Student: What surface does this nanobody cover on its target, a SnoaL-like domain-containing protein?

Target: MAQSLATQEIASLKSNLVTLEDVRGLAKDMENGNMKRVFEECIDENVEWTFSPPADGTLGKTHPLAGVYTSRDQVLNEALAPFHARFTERWLKFETMDIFFQPSQMNDPSEHHLTKATLQMKGSAVLKKNGQNWCTHSVYIMHFDNQTKKVVKIMAYHDTAAINQVFED

Starting binder: QVQLQESGGGLVQAGGSLRLSCAASAALSSLYVMGWYRQAPGKERAAAAAATYSGITYAADSVKGRFTISRDNAKNTVYLQMNSLKPEDTAVYYCAAEHILDPEENYWGQGTQVTVSS

This is the structural model for those sequences.
């Protein structure tokens, strides 16, 4: 009984794990502009979203997006919406450059509830202020909760000079 | 899905003030931009003023300095303070909003009449 229950628990944890195909699906939704589905179905309401560099241990704000946002609503309203308001497009056009997937390790209790992946993305759009093409390369380090399959933590690294260009007059 | 209800329109003499209100049936954090279009008799509907949830504002040149947008997030309401009103401000004012995630999801109110007499 106890051995059988432990075996069922391990099998259940493995069947719930976020897979590379789940991460590829997220990246494809970003590429296709399905951002409502990305945010509503893939991003946890209480996501911790950092635009690097963060405040503590940081050089201070080197670009207008920098900091830690502690909910989906906060990052959308305080960072992403003001940022995207500077472009003719509502969302960047994303291209997936690479995906680095780290499978959850079942024999490490501190790791079994999360799966980690990193998306290397190119984002492009047209600036409203001058009509010029703009692009950046970004790295999104993502932590997925294996029970909900939603992203609970994002650490975003961008070209800060490119971000500053968006906000310059 | 999201319903917008305007109020505060009416008749006012030139130089006077009015405050329009637009109450939304959803949290303002779910709306990317919210504001007013206006349509004068015989004219096309045109943007007057708008604001994002984060406080970035837009205003037509004809109303800059006279119209001010504010919000009360607890009441899901956006206000348009209209000062120094002119007869050419006479129009039906429509509250409009765009969904924060989907630019093709747009919501409109029924409109409120503003009439500015000389």
């Amino acid at each position: 009984m106890a051995q059988s229950l432990a075996t069922q628990e391990i099998a259940s944890l493995k069947s719930n794990l976020v897979t590379l195909e789940d991460v590829r699906g997220l990246a494809k939704d970003m590429e296709n502009g399905n951002m409502k589905r990305v945010f509503e179905e893939c991003i946890d309401e209480n996501v911790e979203w950092t635009f690097s560099p963060p405040a503590d241990g940081t050089l201070g704000k080197t670009h207008p997006l920098a900091g830690v946002y502690t909910s989906r609503d906060q990052v959308l309203n305080e960072a992403l919406a003001p940022f995207h308001a500077r472009f003719t497009e509502r969302w960047l056009k994303f291209e997936t450059m690479d995906i680095f997937f780290q499978p959850s390790q079942m024999n490490d209790p501190s790791e079994h509830h999360l799966t980690k992946a990193t998306l290397q993305m190119k984002g492009s759009a047209v600036l409203k202020k001058n009509g010029q093409n703009w692009c950046t390369h970004s790295v999104y380090i993502m932590h997925f909760d294996n029970q909900t399959k939603k992203v609970v933590k994002i650490m975003a690294y961008h070209d800060t000079a490119a971000i500053n260009q968006v906000f310059e007059d | 899905q999201v319903q917008l209800q305007e109020s505060g329109g009416g008749l006012v003499q030139a130089g006077g003030s009015l405050r329009l209100s637009c109450a939304a049936s959803a949290a303002l954090s779910s709306l990317y931009v919210m504001g007013w279009y206006r349509q004068a008799p015989g004219k096309e509907r045109a943007a007057a003023a708008a604001a994002t949830y984060s406080g970035i504002t837009y205003a037509a040149d004809s109303v800059k300095g006279r119209f001010t947008i504010s919000r009360d997030n607890a009441k899901n309401t956006v206000y348009l303070q209209m000062n120094s009103l002119k007869p050419e401000d006479t129009a039906v004012y429509y509250c409009a909003a765009e969904h924060i995630l989907d630019p093709e999801e747009n919501y409109w109110g029924q409109g409120t009449q503003v009439t500015v007499s000389s």

Tutor: It covers a largely helical patch, where the target's hydrophobic Phe39, Leu76 and Trp91 lie near the positively charged Lys36 and Arg90. Numbering is sequential along each chain, not by an antibody scheme. All structures and binding outcomes here are computed rather than measured. Each step mutates the template, the best design so far.

Student: In CDR3, His99 touches target Lys36, and its backbone hydrogen-bonds to Arg90. Should I expect lysine in place of His99 to boost binding?

Tutor: No, expect a steep decline. No reliable binding pose emerges, perhaps because those positive target residues repel the lysine.

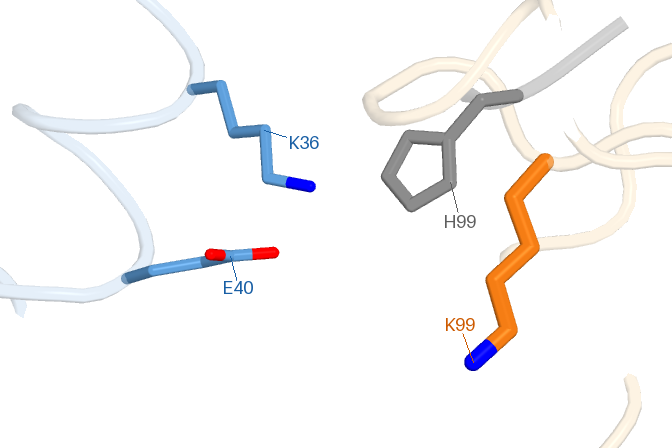
Lysine in place of His99 near target Lys36 and Glu40, with the old side chain gray, the new orange and target residues blue. Each close-up shows one of several predicted models, with close polar atoms joined by dashes; the text goes by what most predictions agree on, which may be fewer bonds.

Student: CDR1's Tyr32 lies against target Ala81, Ala85 and Arg90, hydrogen-bonding to Ala85's backbone. Would the binder bind better or worse with aspartate in place of Tyr32?

Tutor: Better, by prediction, so this becomes the template. Asp32 makes no lasting contact, but the binder shifts: its Leu31 meets target Leu76, and its Tyr37 and Ala47 reach target Lys128. Some contacts with target Asn77 and a salt bridge to Arg90 go. The gain may come from the repositioning.

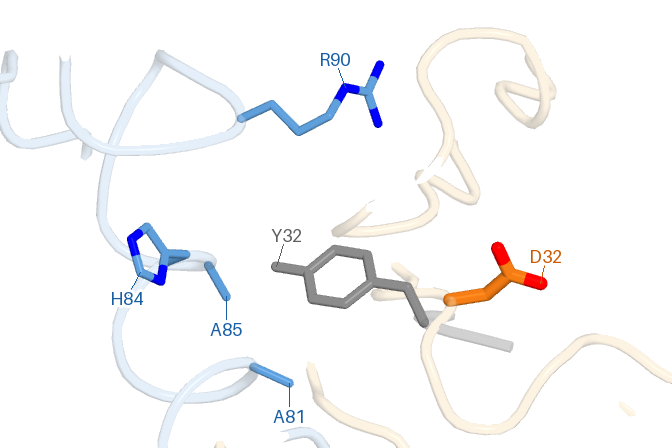
Aspartate in place of Tyr32, with target Ala81, Ala85 and Arg90.

Student: Asp102 forms a salt bridge with target Lys36. Is tyrosine in place of Asp102 an upgrade?

Tutor: No, a large predicted downgrade. The pose becomes uncertain, probably because tyrosine cannot replace that charge pairing.

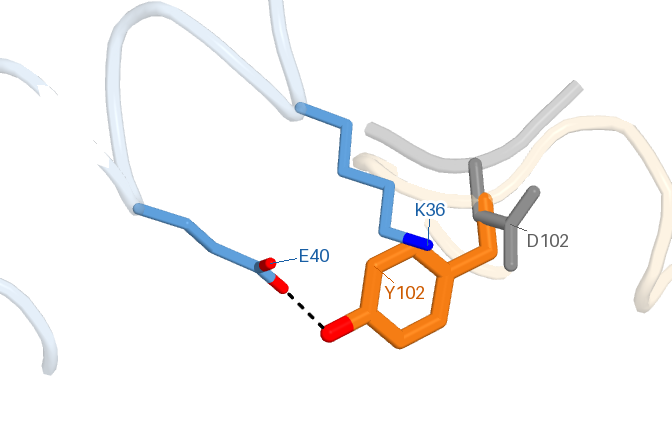
Tyrosine in place of Asp102, with target Lys36 and Glu40.

Student: Leu101 nestles among target Met35, Lys36, Phe39, Leu76 and Trp91. Can you tell me whether aspartate in place of Leu101 improves or worsens binding?

Tutor: It greatly worsens predicted binding, leaving no convincing pose. Burying a charge in this oily pocket is probably costly.

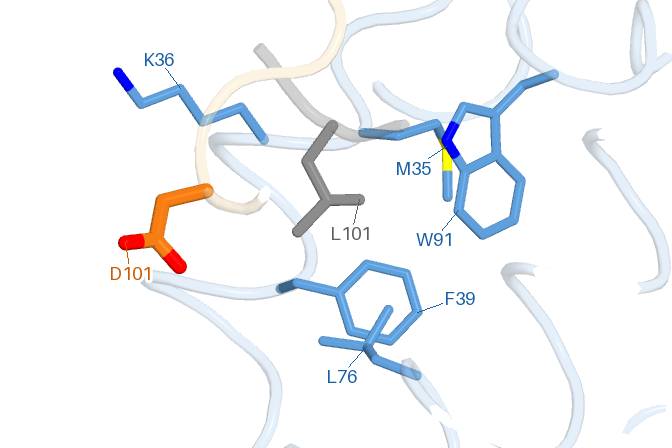
Aspartate in place of Leu101, overlaid on the template's pose, with target Phe39, Leu76 and Trp91.

Student: His99 now contacts only target Arg90, through a backbone hydrogen bond. Would asparagine in place of His99 bind better or worse than the template?

Tutor: Neither; the prediction is about the same, so the template stays. The bond survives, presumably because it needs no histidine side chain.

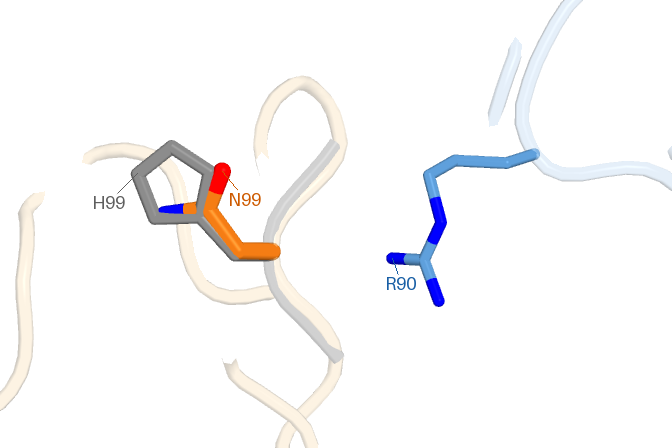
Asparagine in place of His99, with target Arg90.

Student: Back in the target's oily pocket, should I expect phenylalanine in place of Leu101 to boost binding?

Tutor: No, expect a sharp decline, with no dependable pose. Since aspartate also fares badly, the pocket seems to need leucine's shape as well as its hydrophobicity.

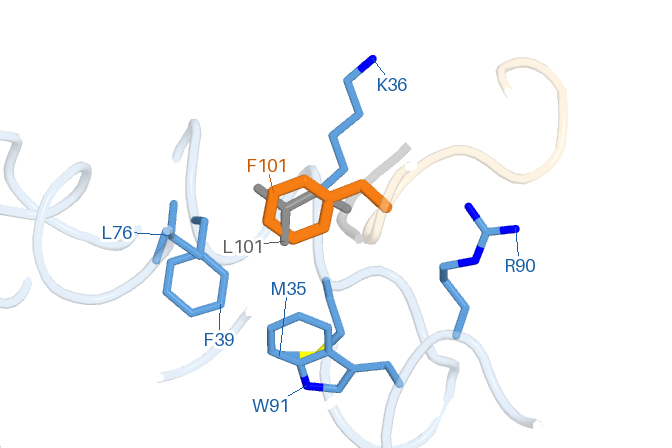
Phenylalanine in place of Leu101, with target Met35, Phe39, Leu76 and Trp91.

Student: CDR2's Thr52 rests on target Pro82. Would binding be better or worse with isoleucine in place of Thr52?

Tutor: Far worse, the prediction says. Isoleucine contacts target Asn77 and Ala81 instead, while binder Tyr37 and Lys64 lose their contacts with target Lys128 and Asp169. The extra bulk may pry the framework away.

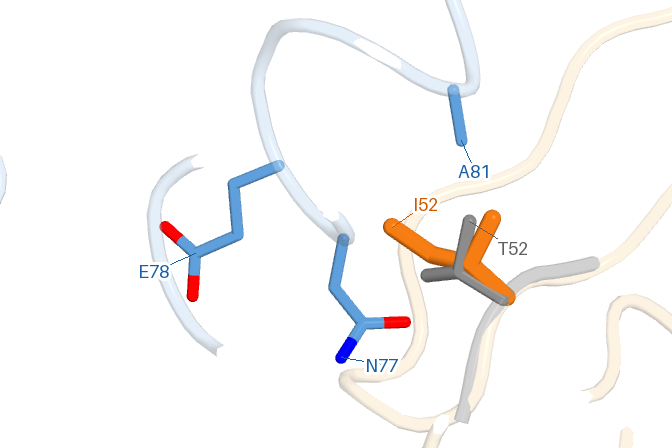
Isoleucine in place of Thr52, the template overlaid on the new pose, with target Asn77, Glu78 and Ala81.

Student: CDR2's Tyr58 lies against target Ala85, Arg86 and Lys128, hydrogen-bonding to Lys128 and Ala85's backbone. Is serine in place of Tyr58 an upgrade?

Tutor: Yes, a predicted upgrade, and the new template. Serine touches only Arg86, and binder Tyr37 loses its bond to Lys128. These losses don't explain the gain.

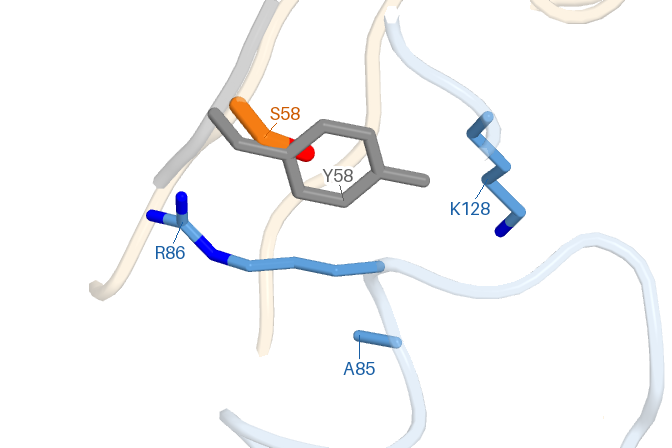
Serine in place of Tyr58, with target Ala85, Arg86 and Lys128.

Student: CDR1's Leu31 leans on target Leu76 and Asn77. Does serine in place of Leu31 improve or worsen binding?

Tutor: It worsens computed binding considerably. Serine only grazes Leu76. New contacts elsewhere, with target Leu80, Arg90 and Lys128, apparently cannot offset the lost hydrophobic packing.

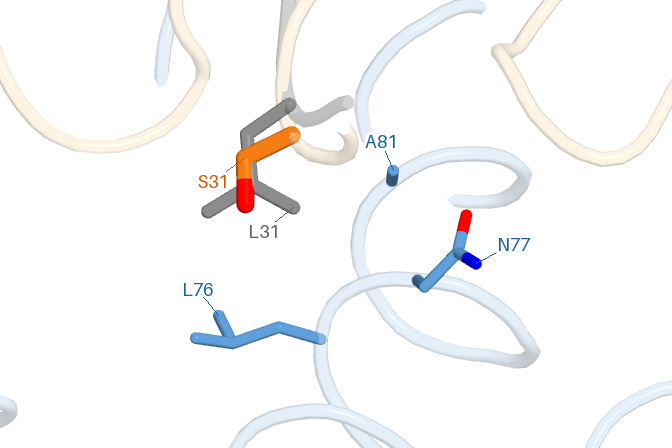
Serine in place of Leu31, with target Leu76, Asn77 and Ala81.

Student: CDR3's Ile100 sits against target Ala81 and Trp91. Would threonine in place of Ile100 bind better or worse than the template?

Tutor: Much worse, by prediction, with no settled pose. Threonine keeps the branching but is probably too small and polar for this spot.

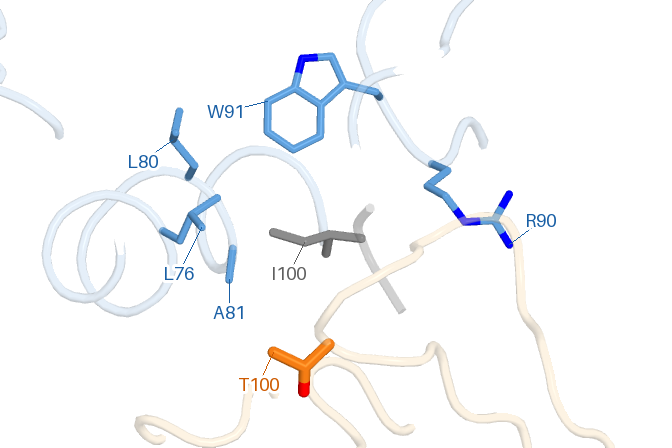
Threonine in place of Ile100, overlaid on the template's pose, with target Ala81 and Trp91.

Student: CDR3's Asn106 just brushes target Arg90. Should I expect leucine in place of Asn106 to boost binding?

Tutor: No, expect a large decline and no trustworthy pose. So faint a contact doesn't explain that; asparagine might support the loop's shape.

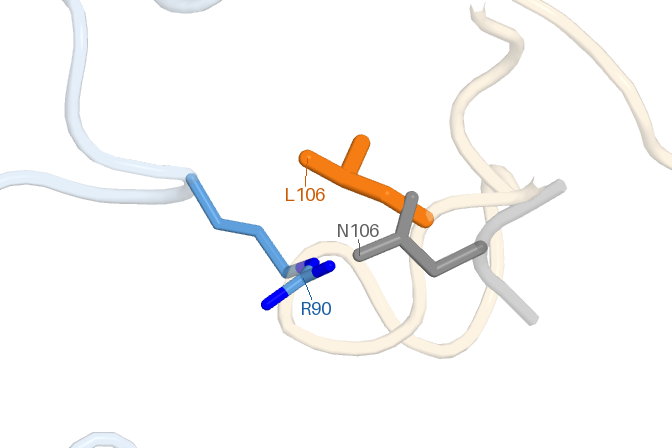
Leucine in place of Asn106, overlaid on the template's pose, with target Arg90.

Student: Ser58 touches target Arg86. Would the binder bind better or worse with phenylalanine in place of Ser58?

Tutor: Better, as modelled, and it becomes the template. The ring spans target Ala85, Arg86 and Lys128, and binder Ala60 meets target Lys129, though binder Thr57 loses a backbone bond to Arg86 and binder Lys64 its salt bridge to target Asp169. With serine beating tyrosine and phenylalanine beating serine, the ring seems useful and tyrosine's hydroxyl may be the liability.

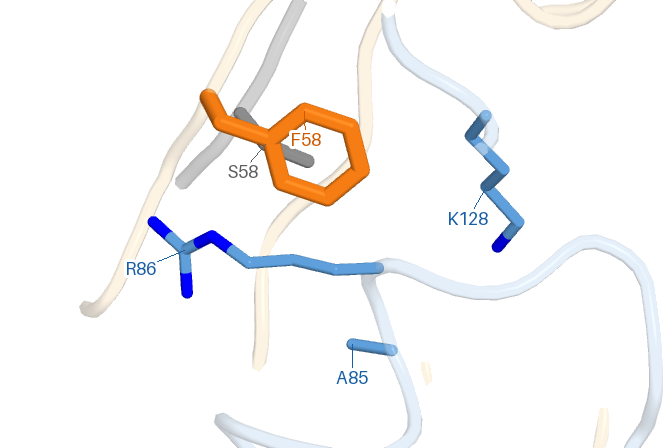
Phenylalanine in place of Ser58, with target Ala85, Arg86 and Lys128.

Student: Ile100 still contacts target Ala81 and Trp91. Is threonine in place of Ile100 an upgrade on this template?

Tutor: No, again a large predicted downgrade without a clear pose. The need for a hydrophobic side chain appears to persist.

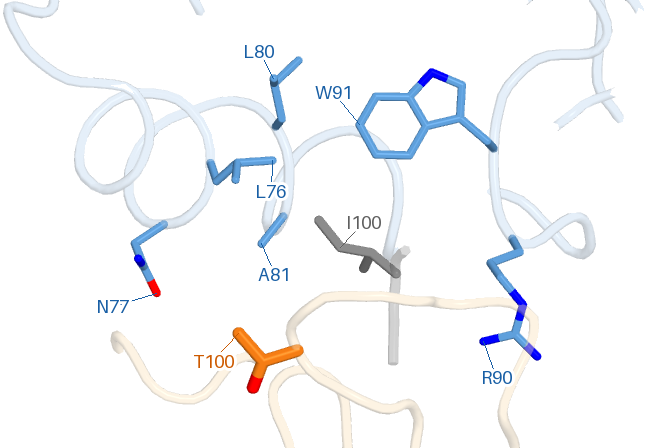
Threonine in place of Ile100, overlaid on the template's pose, with target Leu80, Ala81 and Trp91.

Student: At that same contact, can you tell me whether methionine in place of Ile100 improves or worsens binding?

Tutor: It worsens predicted binding, though less than threonine. Methionine keeps those partners and adds target Leu76 and Leu80, while binder Leu31 leaves target Asn77. A compact hydrophobic side chain may fit better than a long, flexible one.

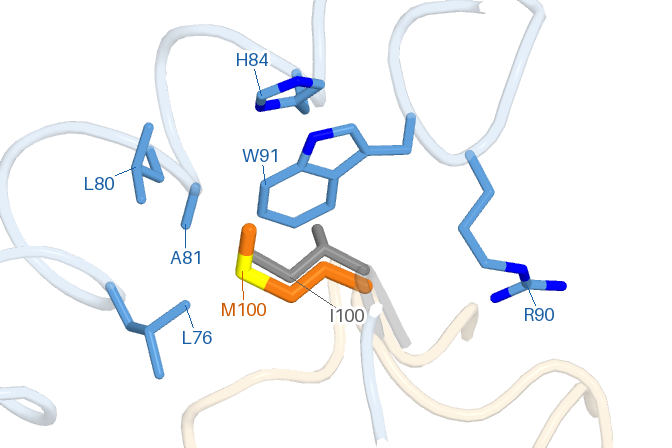
Methionine in place of Ile100, with target Leu76, Leu80, Ala81 and Trp91.

Student: CDR2's Thr57 scarcely reaches target Arg86. Would aspartate in place of Thr57 bind better or worse than the template?

Tutor: Neither; expect about the same, so threonine stays. Aspartate also only skims Arg86 and forms no salt bridge, which may be why its charge adds nothing.

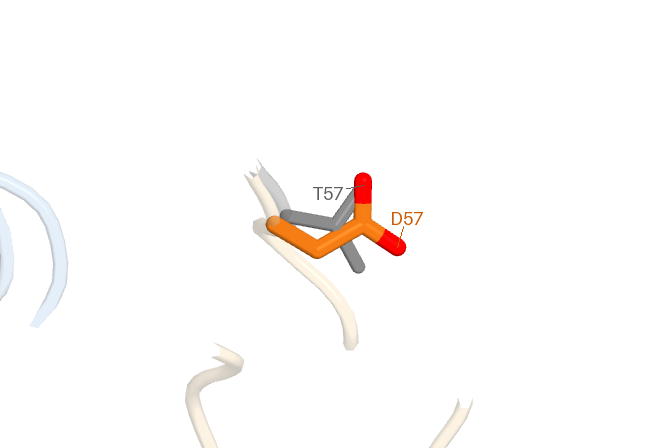
Aspartate in place of Thr57, with no target residue near enough to draw.

Student: CDR2's Ser54 lightly touches target Asn77 and Pro82. Should I expect leucine in place of Ser54 to boost binding?

Tutor: No, expect no real change; the template stands. Leucine contacts target Gln74, Asn77 and Glu78, with a backbone bond to Asn77. The pose shifts, and CDR1 gains target Asp73 but loses packing against Asn77 and Ala85. The exchanges seem to cancel.

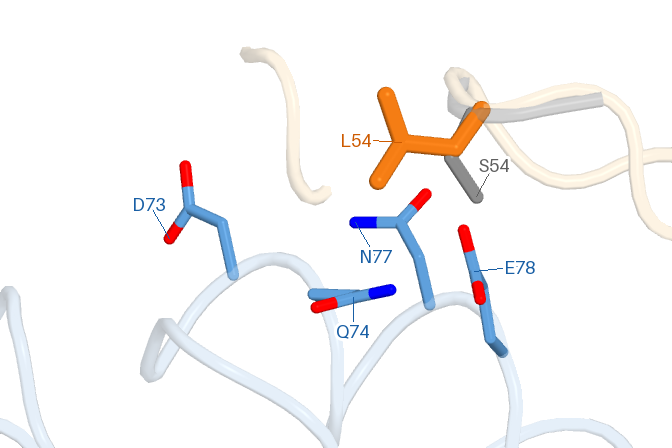
Leucine in place of Ser54, the template overlaid on the new pose, with target Gln74, Asn77 and Glu78.

Student: Phe58 covers target Ala85, Arg86 and Lys128. Would binding be better or worse with arginine in place of Phe58?

Tutor: Far worse, by prediction, with no credible pose. The target's Arg86 and Lys128 probably repel another positive charge.

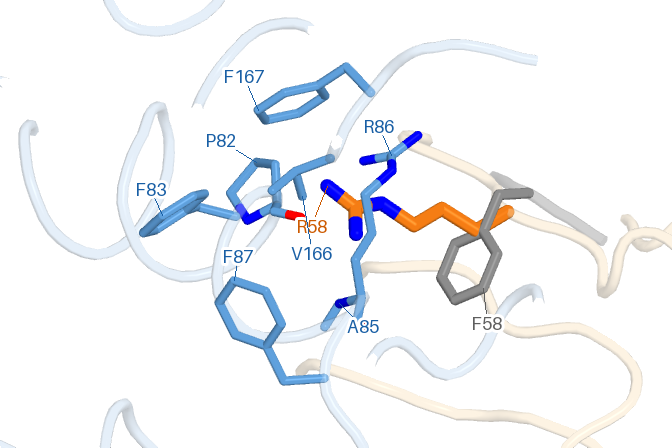
Arginine in place of Phe58, overlaid on the template's pose, with target Pro82, Ala85 and Arg86.

Student: Which design is best overall?

Tutor: The one with aspartate in place of Tyr32 and phenylalanine in place of Tyr58, reached through serine. It is predicted to bind far better than the start, with a confidently modelled interface.

Final binder: QVQLQESGGGLVQAGGSLRLSCAASAALSSLDVMGWYRQAPGKERAAAAAATYSGITFAADSVKGRFTISRDNAKNTVYLQMNSLKPEDTAVYYCAAEHILDPEENYWGQGTQVTVSS

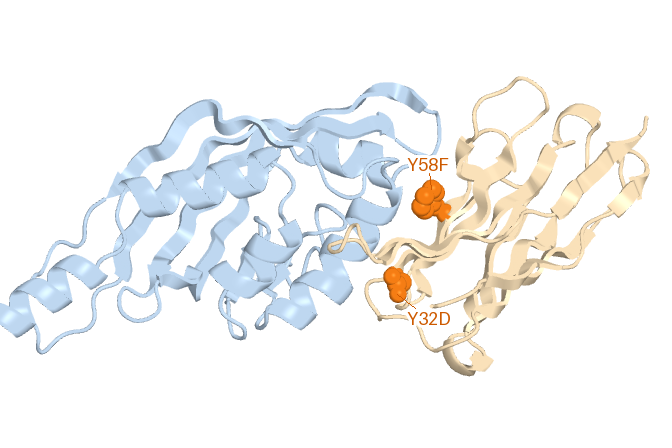
The final complex, with the target pale blue, the binder pale orange and the mutated Asp32 and Phe58 side chains as orange spheres.

Student: What does this target want from a binder?

Tutor: The predictions favor a CDR3 anchor: compact, hydrophobic Ile100 against target Ala81 and Trp91, Leu101 in the oily pocket, and negative Asp102 paired with target Lys36. Binder position 99 bonds through its backbone and accepts histidine or asparagine.

Around that anchor, they favor hydrophobic Leu31 on target Leu76, small Thr52 on target Pro82, and Phe58's plain ring across target Ala85, Arg86 and Lys128. They also prefer the binder's Asp32 and Asn106, despite little direct contact, while the mutations at 54 and 57 matter little. They disfavor positive charge at 58 or 99, polar replacements at 31, 100 or 101, and extra bulk at 52 or 101.